# Reshaping a minibinder for a fungal peptidylprolyl isomerase

The target was a peptidylprolyl isomerase from Mortierellaceae: MRYAIAAIAVFLLASHISAEKAPPTKLQIGIKARNPDPNCVKSKDGDLLSMDYTGTLWSNGKQFDTSIGRGPFTFNLGEGSVIQGWDQGLRGMCVGEKRKLIIPSDLAYGDRAAGAHIPANSALVFEVELLELNGVGKDGKKSDEESDKSSEDTKDEL

The starting design was a 65-residue minibinder: MSEEMFESLSEEDQKKLERLLEGKDFNLTPEQKRFLKDFKKQYISDPNYFGGFLYGLRKLLKEIP

In silico complex, binder last:
Amino acid sequence: MRYAIAAIAVFLLASHISAEKAPPTKLQIGIKARNPDPNCVKSKDGDLLSMDYTGTLWSNGKQFDTSIGRGPFTFNLGEGSVIQGWDQGLRGMCVGEKRKLIIPSDLAYGDRAAGAHIPANSALVFEVELLELNGVGKDGKKSDEESDKSSEDTKDEL
Amino acid sequence: MSEEMFESLSEEDQKKLERLLEGKDFNLTPEQKRFLKDFKKQYISDPNYFGGFLYGLRKLLKEIP
Repeated sequence: MRYAIAAIAVFLLASHISAEKAPPTKLQIGIKARNPDPNCVKSKDGDLLSMDYTGTLWSNGKQFDTSIGRGPFTFNLGEGSVIQGWDQGLRGMCVGEKRKLIIPSDLAYGDRAAGAHIPANSALVFEVELLELNGVGKDGKKSDEESDKSSEDTKDEL
Repeated sequence: MSEEMFESLSEEDQKKLERLLEGKDFNLTPEQKRFLKDFKKQYISDPNYFGGFLYGLRKLLKEIP
């Protein structure tokens, strides 16, 4: 069976097939940026998260999805709404934190393809940022009162 | 796009999803109702986020007749 590619690759590779990485077998979580407040509120199961993300295939780095340019993706954590690697990998996150998730296929879509761009048995890589936690963003001050203070001639009277 | 992700569902699951969105013929658990409410809200505002819910949709559609 064999060949066109095999012919070229074979002899180079006898020395460096070891560079071919085995797929990940467990979730790996890298913190890429932190919230500087050590007392920041951390995500937990049941919380409503608003996320930016970019997803790529682990095997070849090809992007299959992104929220960039469309607006944040919002879901409840820990409820099976999203792949298990997200439900597991997004706990304990503060707003503004960025993570890289390397997700084995059994914590992603398993042995079934997902859409046109994620083959069966794909490990996935996500770069993510938590933008809001239960409606509260990075500033913590999305309260309506704030906009009120400088405009006092509010009166409409007459 | 949401059409490609919708088409990744089996034909049976596509029909179940359509019936589910119409509110027909299902006794959903509270967790299933919450998921469906959240999915509908996102889907109405941006159909391109169908793919983010694909895992949960497959789970739900497998659990209903």

The site centered on a hydrophobic patch of the target that included Tyr53, Phe73, Val82, Ile83, Trp86 and Tyr109, bordered by charged Arg70, Glu79 and Arg112. The binder's third helix lay across this patch, while its second helix reached the edge around Thr74 and Glu79.

All structures and effects on binding described here came from computation, not experiment. Each variant was built on, and compared with, the best design so far, called the parent.

## 1. R34E + Q42V + F53S

The binder's Arg34 formed a salt bridge with target Glu79, its Gln42 hydrogen-bonded to the backbone of target Thr74, and its Phe53 rested against target Phe73 and Ser81. Replacing all three was predicted to impair binding severely, and no reliable pose emerged. Charge reversal, a lost hydrogen-bond donor and a missing ring could each have contributed.

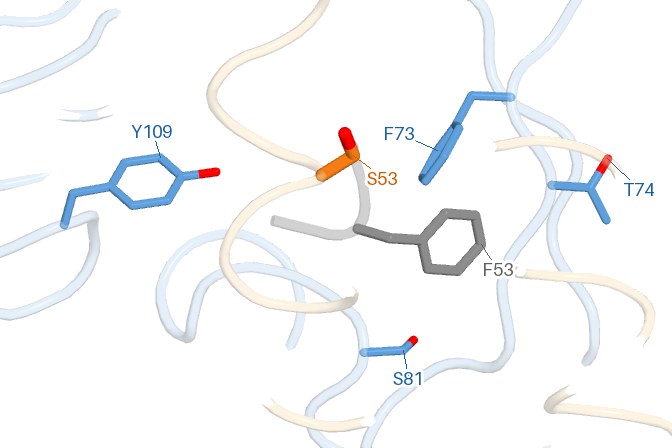
F53S near target Phe73 and Ser81, with the old side chain in gray, the new one in orange and target residues in blue. Here and below, any dashes link polar atoms that lie close in one sampled model; a bond that most other predictions lack is treated as absent in the text.

## 2. N48S + Y49R

Binder Asn48 touched target Arg70 and bonded to it through the backbone. Binder Tyr49 lay against the target's Tyr53, Arg70, Pro72 and Phe73, hydrogen-bonding to the Gly71 backbone. The variant ranked level with the parent, which was retained.

Ser48 hydrogen-bonded to target Arg70, while Arg49 kept the Phe73 contact and bonded to the target backbone from Arg70 to Pro72. Those bonds may have offset the cost of bringing two arginines together.

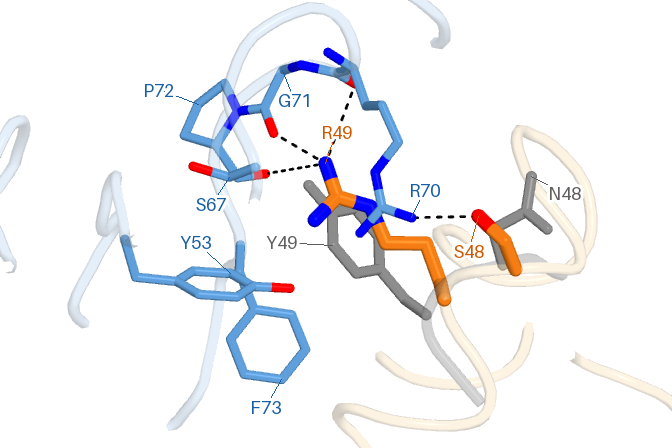
Y49R and N48S beside target Arg70, Gly71, Pro72 and Phe73.

## 3. F35Y + Y49D

These substitutions changed binder Phe35, which leaned on target Ser81, and Tyr49, the ring beside target Tyr53 and Phe73. The variant ranked far lower and could not be placed with confidence. A short, charged aspartate probably suited that aromatic surface poorly, although the hydroxyl added at position 35 might also have interfered.

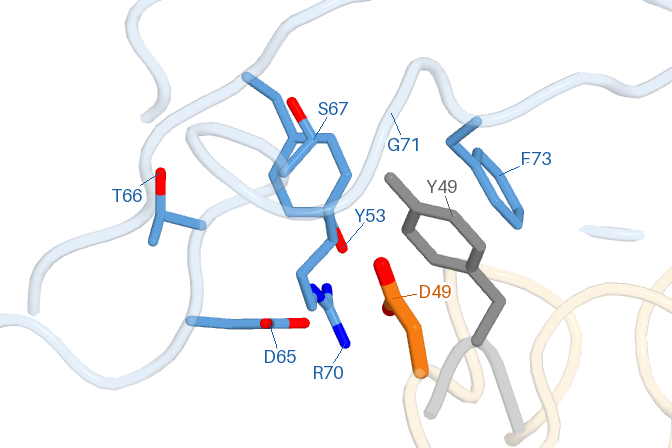
Y49D, overlaid on the parent's pose, near target Tyr53, Asp65, Arg70 and Phe73.

## 4. Y49R + Y55K

Arginine again replaced binder Tyr49 beside target Phe73, now alongside a change to binder Tyr55, which covered target Val82 and Ile83. A much weaker binder was expected, and its pose was uncertain. Since Y49R had been tolerated in variant 2, suspicion fell on Y55K, which offered a charge to two hydrophobic side chains.

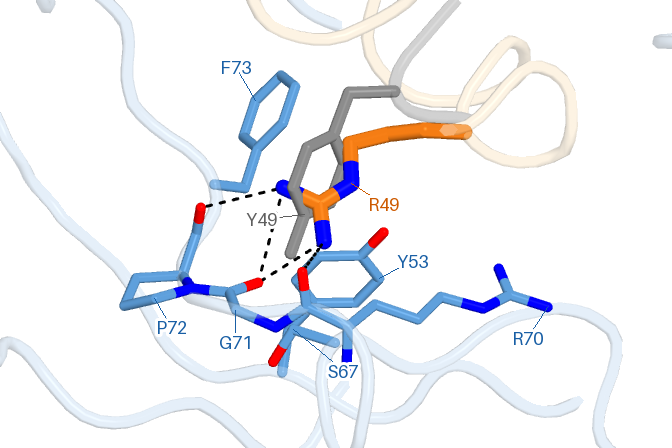
Y49R beside target Tyr53, Arg70 and Phe73.

## 5. L36F + F53Q

Binder Leu36 had no consistent contact with the target, whereas binder Phe53 met target Phe73 and Ser81. The pair was expected to hurt binding and yielded no dependable pose. As in variant 1, a polar residue had replaced the ring at position 53, plausibly weakening its packing. The larger residue at 36 could also have disturbed the binder's fold.

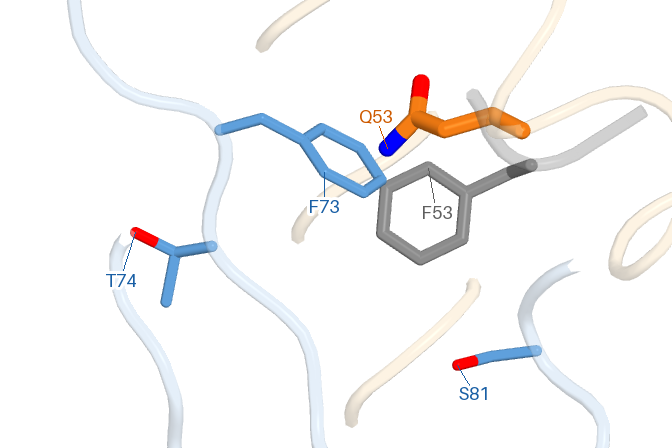
F53Q near target Phe73, Thr74 and Ser81.

## 6. Q42F + R58S

Binder Gln42 supplied the hydrogen bond to target Thr74. Binder Arg58 lay against target Arg112, despite their shared charge, and bonded to the backbone of target Ala113. This variant ranked far below the parent, without a trustworthy pose. A bulky ring may have fitted badly at position 42, but the two substitutions could not be separated.

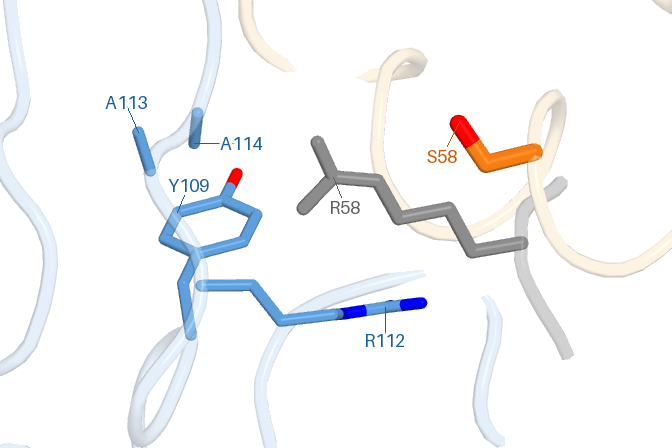
R58S near target Tyr109, Arg112 and Ala113.

## 7. E4D + R58Q + K59L

Binder Glu4 grazed the target loop from Gly115 to His117, binder Arg58 met target Arg112 and Ala113, and binder Lys59 brushed target Glu79 and Gly80. Together, the substitutions were predicted to impair binding sharply. The model found no convincing pose, and the mostly peripheral original contacts did not explain so large a drop.

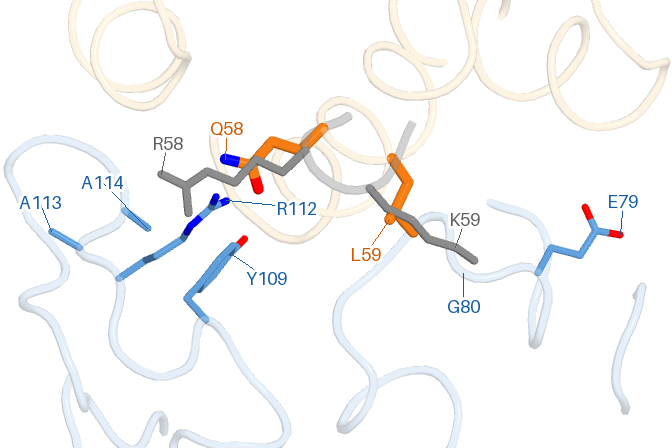
R58Q and K59L near target Glu79, Gly80 and Arg112.

## 8. G52M

Binder Gly52, having no side chain, made only glancing contact with the target's Phe73, Ser81 and Val82. Methionine here was predicted to improve binding, and the variant became the parent.

Met52 reached the target's Tyr53, Phe73 and Trp86, apparently filling an aromatic pocket that glycine had left empty. The binder also gained an Asp46 salt bridge with target Arg70 and a Gly51 backbone bond to target Tyr109, while its Asn48 lost the bond to Arg70. Because this substitution came alone, the gain could be assigned to it.

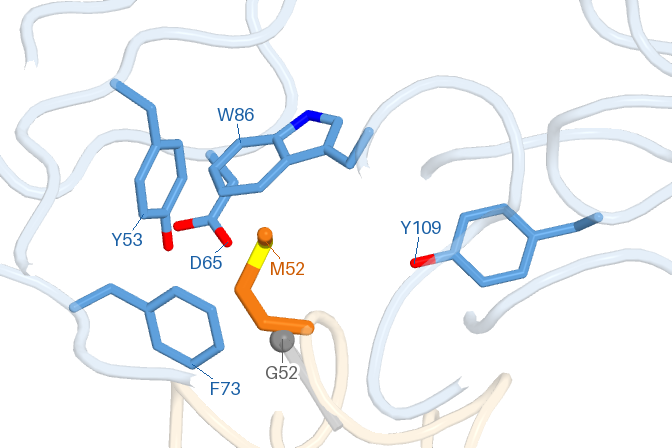
G52M among target Tyr53, Phe73, Trp86 and Tyr109.

## 9. Y49F + M52F

Binder Tyr49 touched the target's Tyr53, Arg70 and Phe73 and bonded to Gly71, while binder Met52 occupied the pocket. With phenylalanine at both positions, the design ranked much lower.

Phe49 kept the packing but not the hydrogen bond, and Phe52 additionally reached target Phe126. However, the backbone bond between binder Gly56 and target Ser81 disappeared. A rigid ring in the pocket may have kept the helix from seating properly, though Y49F could have shared the cost.

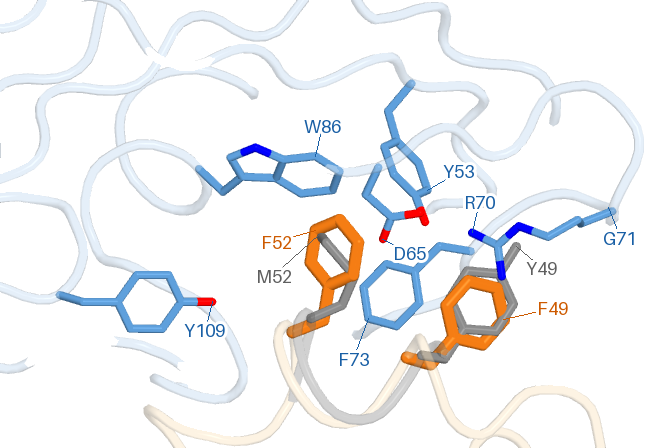
M52F and Y49F among target Tyr53, Gly71, Phe73 and Trp86.

## 10. E4D + E31R + M52P

Binder Glu4 touched target Ala116, binder Glu31 sat near the similarly charged target Glu79, and binder Met52 filled the pocket. The combination ranked higher and was carried forward.

Asp4 and Pro52 kept their predecessors' partners, while Arg31 settled against target Glu79. Binder Tyr49 gained hydrogen bonds to target Tyr53 and Asp65, although binder Gln42 lost its bond to Thr74. Relief of charge repulsion at position 31 was a plausible, unisolated explanation.

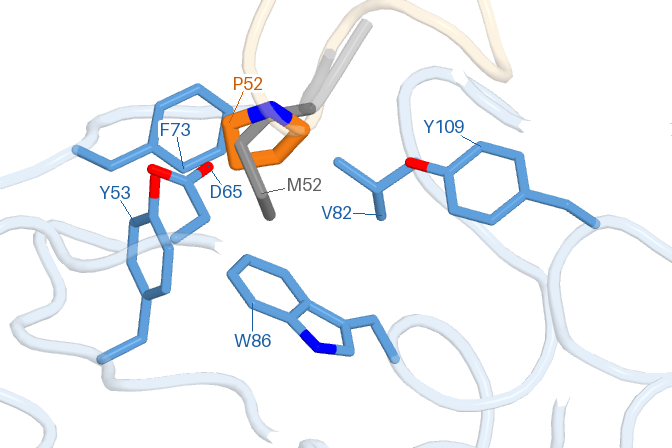
M52P among target Tyr53, Phe73 and Trp86.

## 11. M5V + Q42W

In the new parent, binder Met5 only skimmed target Gly115, and binder Gln42 scarcely met target Phe73. Changing both was expected to hurt considerably.

Val5 made no lasting contact. Trp42 pressed against the target's Tyr53, Ser67 and Arg70, the pose moved, and binder Tyr49 lost its bond to Tyr53. The large indole may have gained its contacts by displacing the binder.

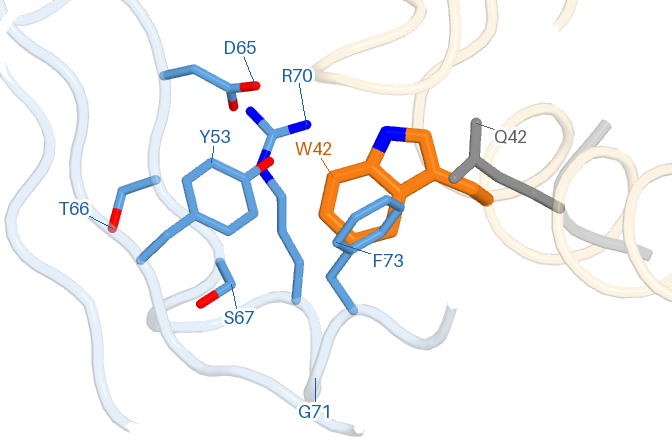
Q42W near target Tyr53, Ser67 and Arg70.

## 12. P52V + F53W

Binder Pro52 sat against the pocket's three aromatic residues, and binder Phe53 now touched the target's Phe73, Phe75 and Ser81. The variant was expected to be a weaker binder.

Val52 retained all three pocket contacts, but Trp53 touched only target Phe73. This suggested that the larger ring fitted less well, although valine's low helix propensity might also have mattered.

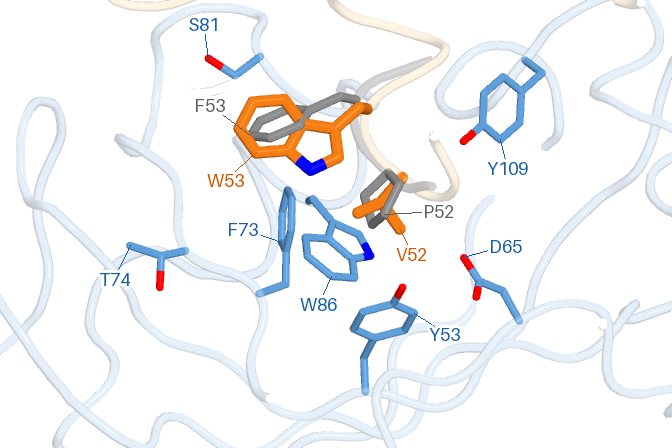
P52V and F53W near target Tyr53, Phe73, Ser81 and Trp86.

## 13. D38N + P52M

Binder Asp38 lay just within reach of target Asn76, and binder Pro52 held the pocket. This pair was predicted to improve binding and gave the next parent.

Asn38 hydrogen-bonded to target Asn76, and the restored Met52 contacted the same three aromatics. The pose shifted, adding contacts between the binder's N-terminus and target Ala114 to Ala116, while binder Tyr49 lost its bonds to Tyr53 and Asp65. The new amide bond and methionine's flexibility could both have helped.

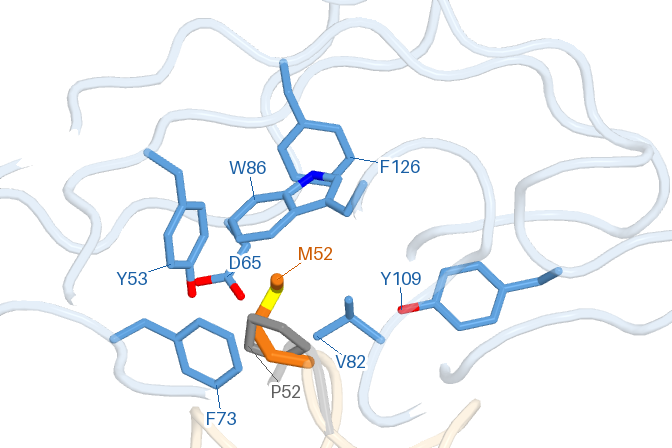
P52M among target Tyr53, Phe73, Trp86 and Phe126.

## 14. Y49I + R58D

Binder Tyr49 still touched target Tyr53 and Phe73 and bonded to Gly71, while binder Arg58 remained against target Arg112. The variant ranked above its parent and replaced it.

Ile49 contacted only target Phe73, and Asp58 barely reached Arg112. Binder Glu3 took over from Asp4 at target Gly115 and Ala116. Removing the repulsion between arginines may have helped, but earlier variants that replaced Arg58 had ranked far lower, so that alone was not a sufficient explanation.

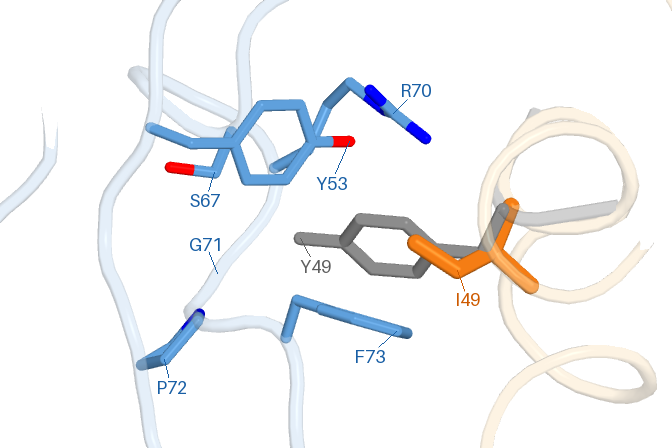
Y49I near target Tyr53, Gly71 and Phe73.

## 15. K59R

Binder Lys59 made only faint contact with target Glu79 and Gly80. Arginine left the ranking essentially unchanged, so the parent stayed. Arg59 did hydrogen-bond to the backbone of target Glu79, but a bond at the rim, competing with water, was probably worth little.

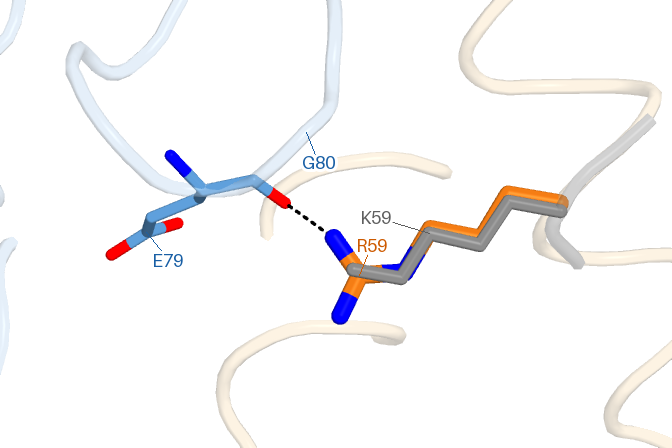
K59R beside target Glu79 and Gly80.

## 16. N38M + G56L

Binder Asn38 hydrogen-bonded to target Asn76, and binder Gly56 made a backbone-to-backbone bond with target Ser81. The two substitutions were predicted to impair binding heavily, leaving no credible pose. Methionine could not replace the amide's bond, and leucine may have obstructed the close approach that glycine allowed. Either could have been responsible.

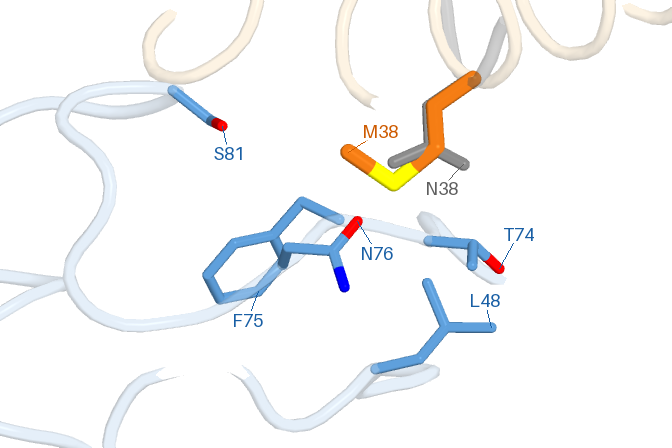
N38M, overlaid on the parent's pose, near target Thr74, Phe75 and Asn76.

## The final design

Variant 14 was the best overall: MSEDMFESLSEEDQKKLERLLEGKDFNLTPRQKRFLKNFKKQYISDPNIFGMFLYGLDKLLKEIP

It carried E4D + E31R + D38N + Y49I + G52M + R58D and ranked far higher than the starting design, with a confidently predicted interface.

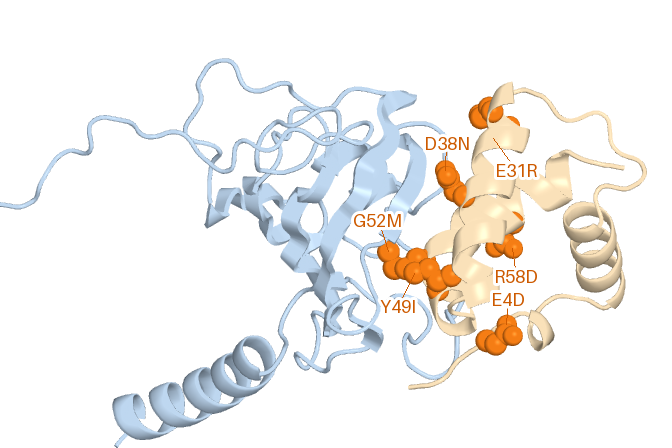
The final complex, with the target in pale blue, the binder in pale orange and the side chains that differ from the start as orange spheres.

## What this target wants from a binder

The predictions favored a hydrophobic side chain at binder position 52, filling the pocket formed by target Tyr53, Phe73, Trp86 and Phe126. Flexible methionine had the clearest support, and proline also featured in an improved variant. Around it, the binder's Ile49 and Phe53 covered target Phe73, its Leu54 met target Tyr109 and Ala114, and its Tyr55 covered target Val82 and Ile83. Binder Gly51 and Gly56 added backbone bonds to target Tyr109 and Ser81.

At the rim, the predictions favored complementary polar groups: binder Arg31 and Arg34 by target Glu79, binder Asn38 and Gln42 by target Asn76 and Thr74, and binder Asp46 by target Arg70.

They argued against hydrophobic replacements for binder Gln42, aspartate at 49, phenylalanine at 52, polar or larger residues at 53, lysine at 55 and bulk at 56. Each of those warnings came from combined substitutions, so they are best treated as tentative.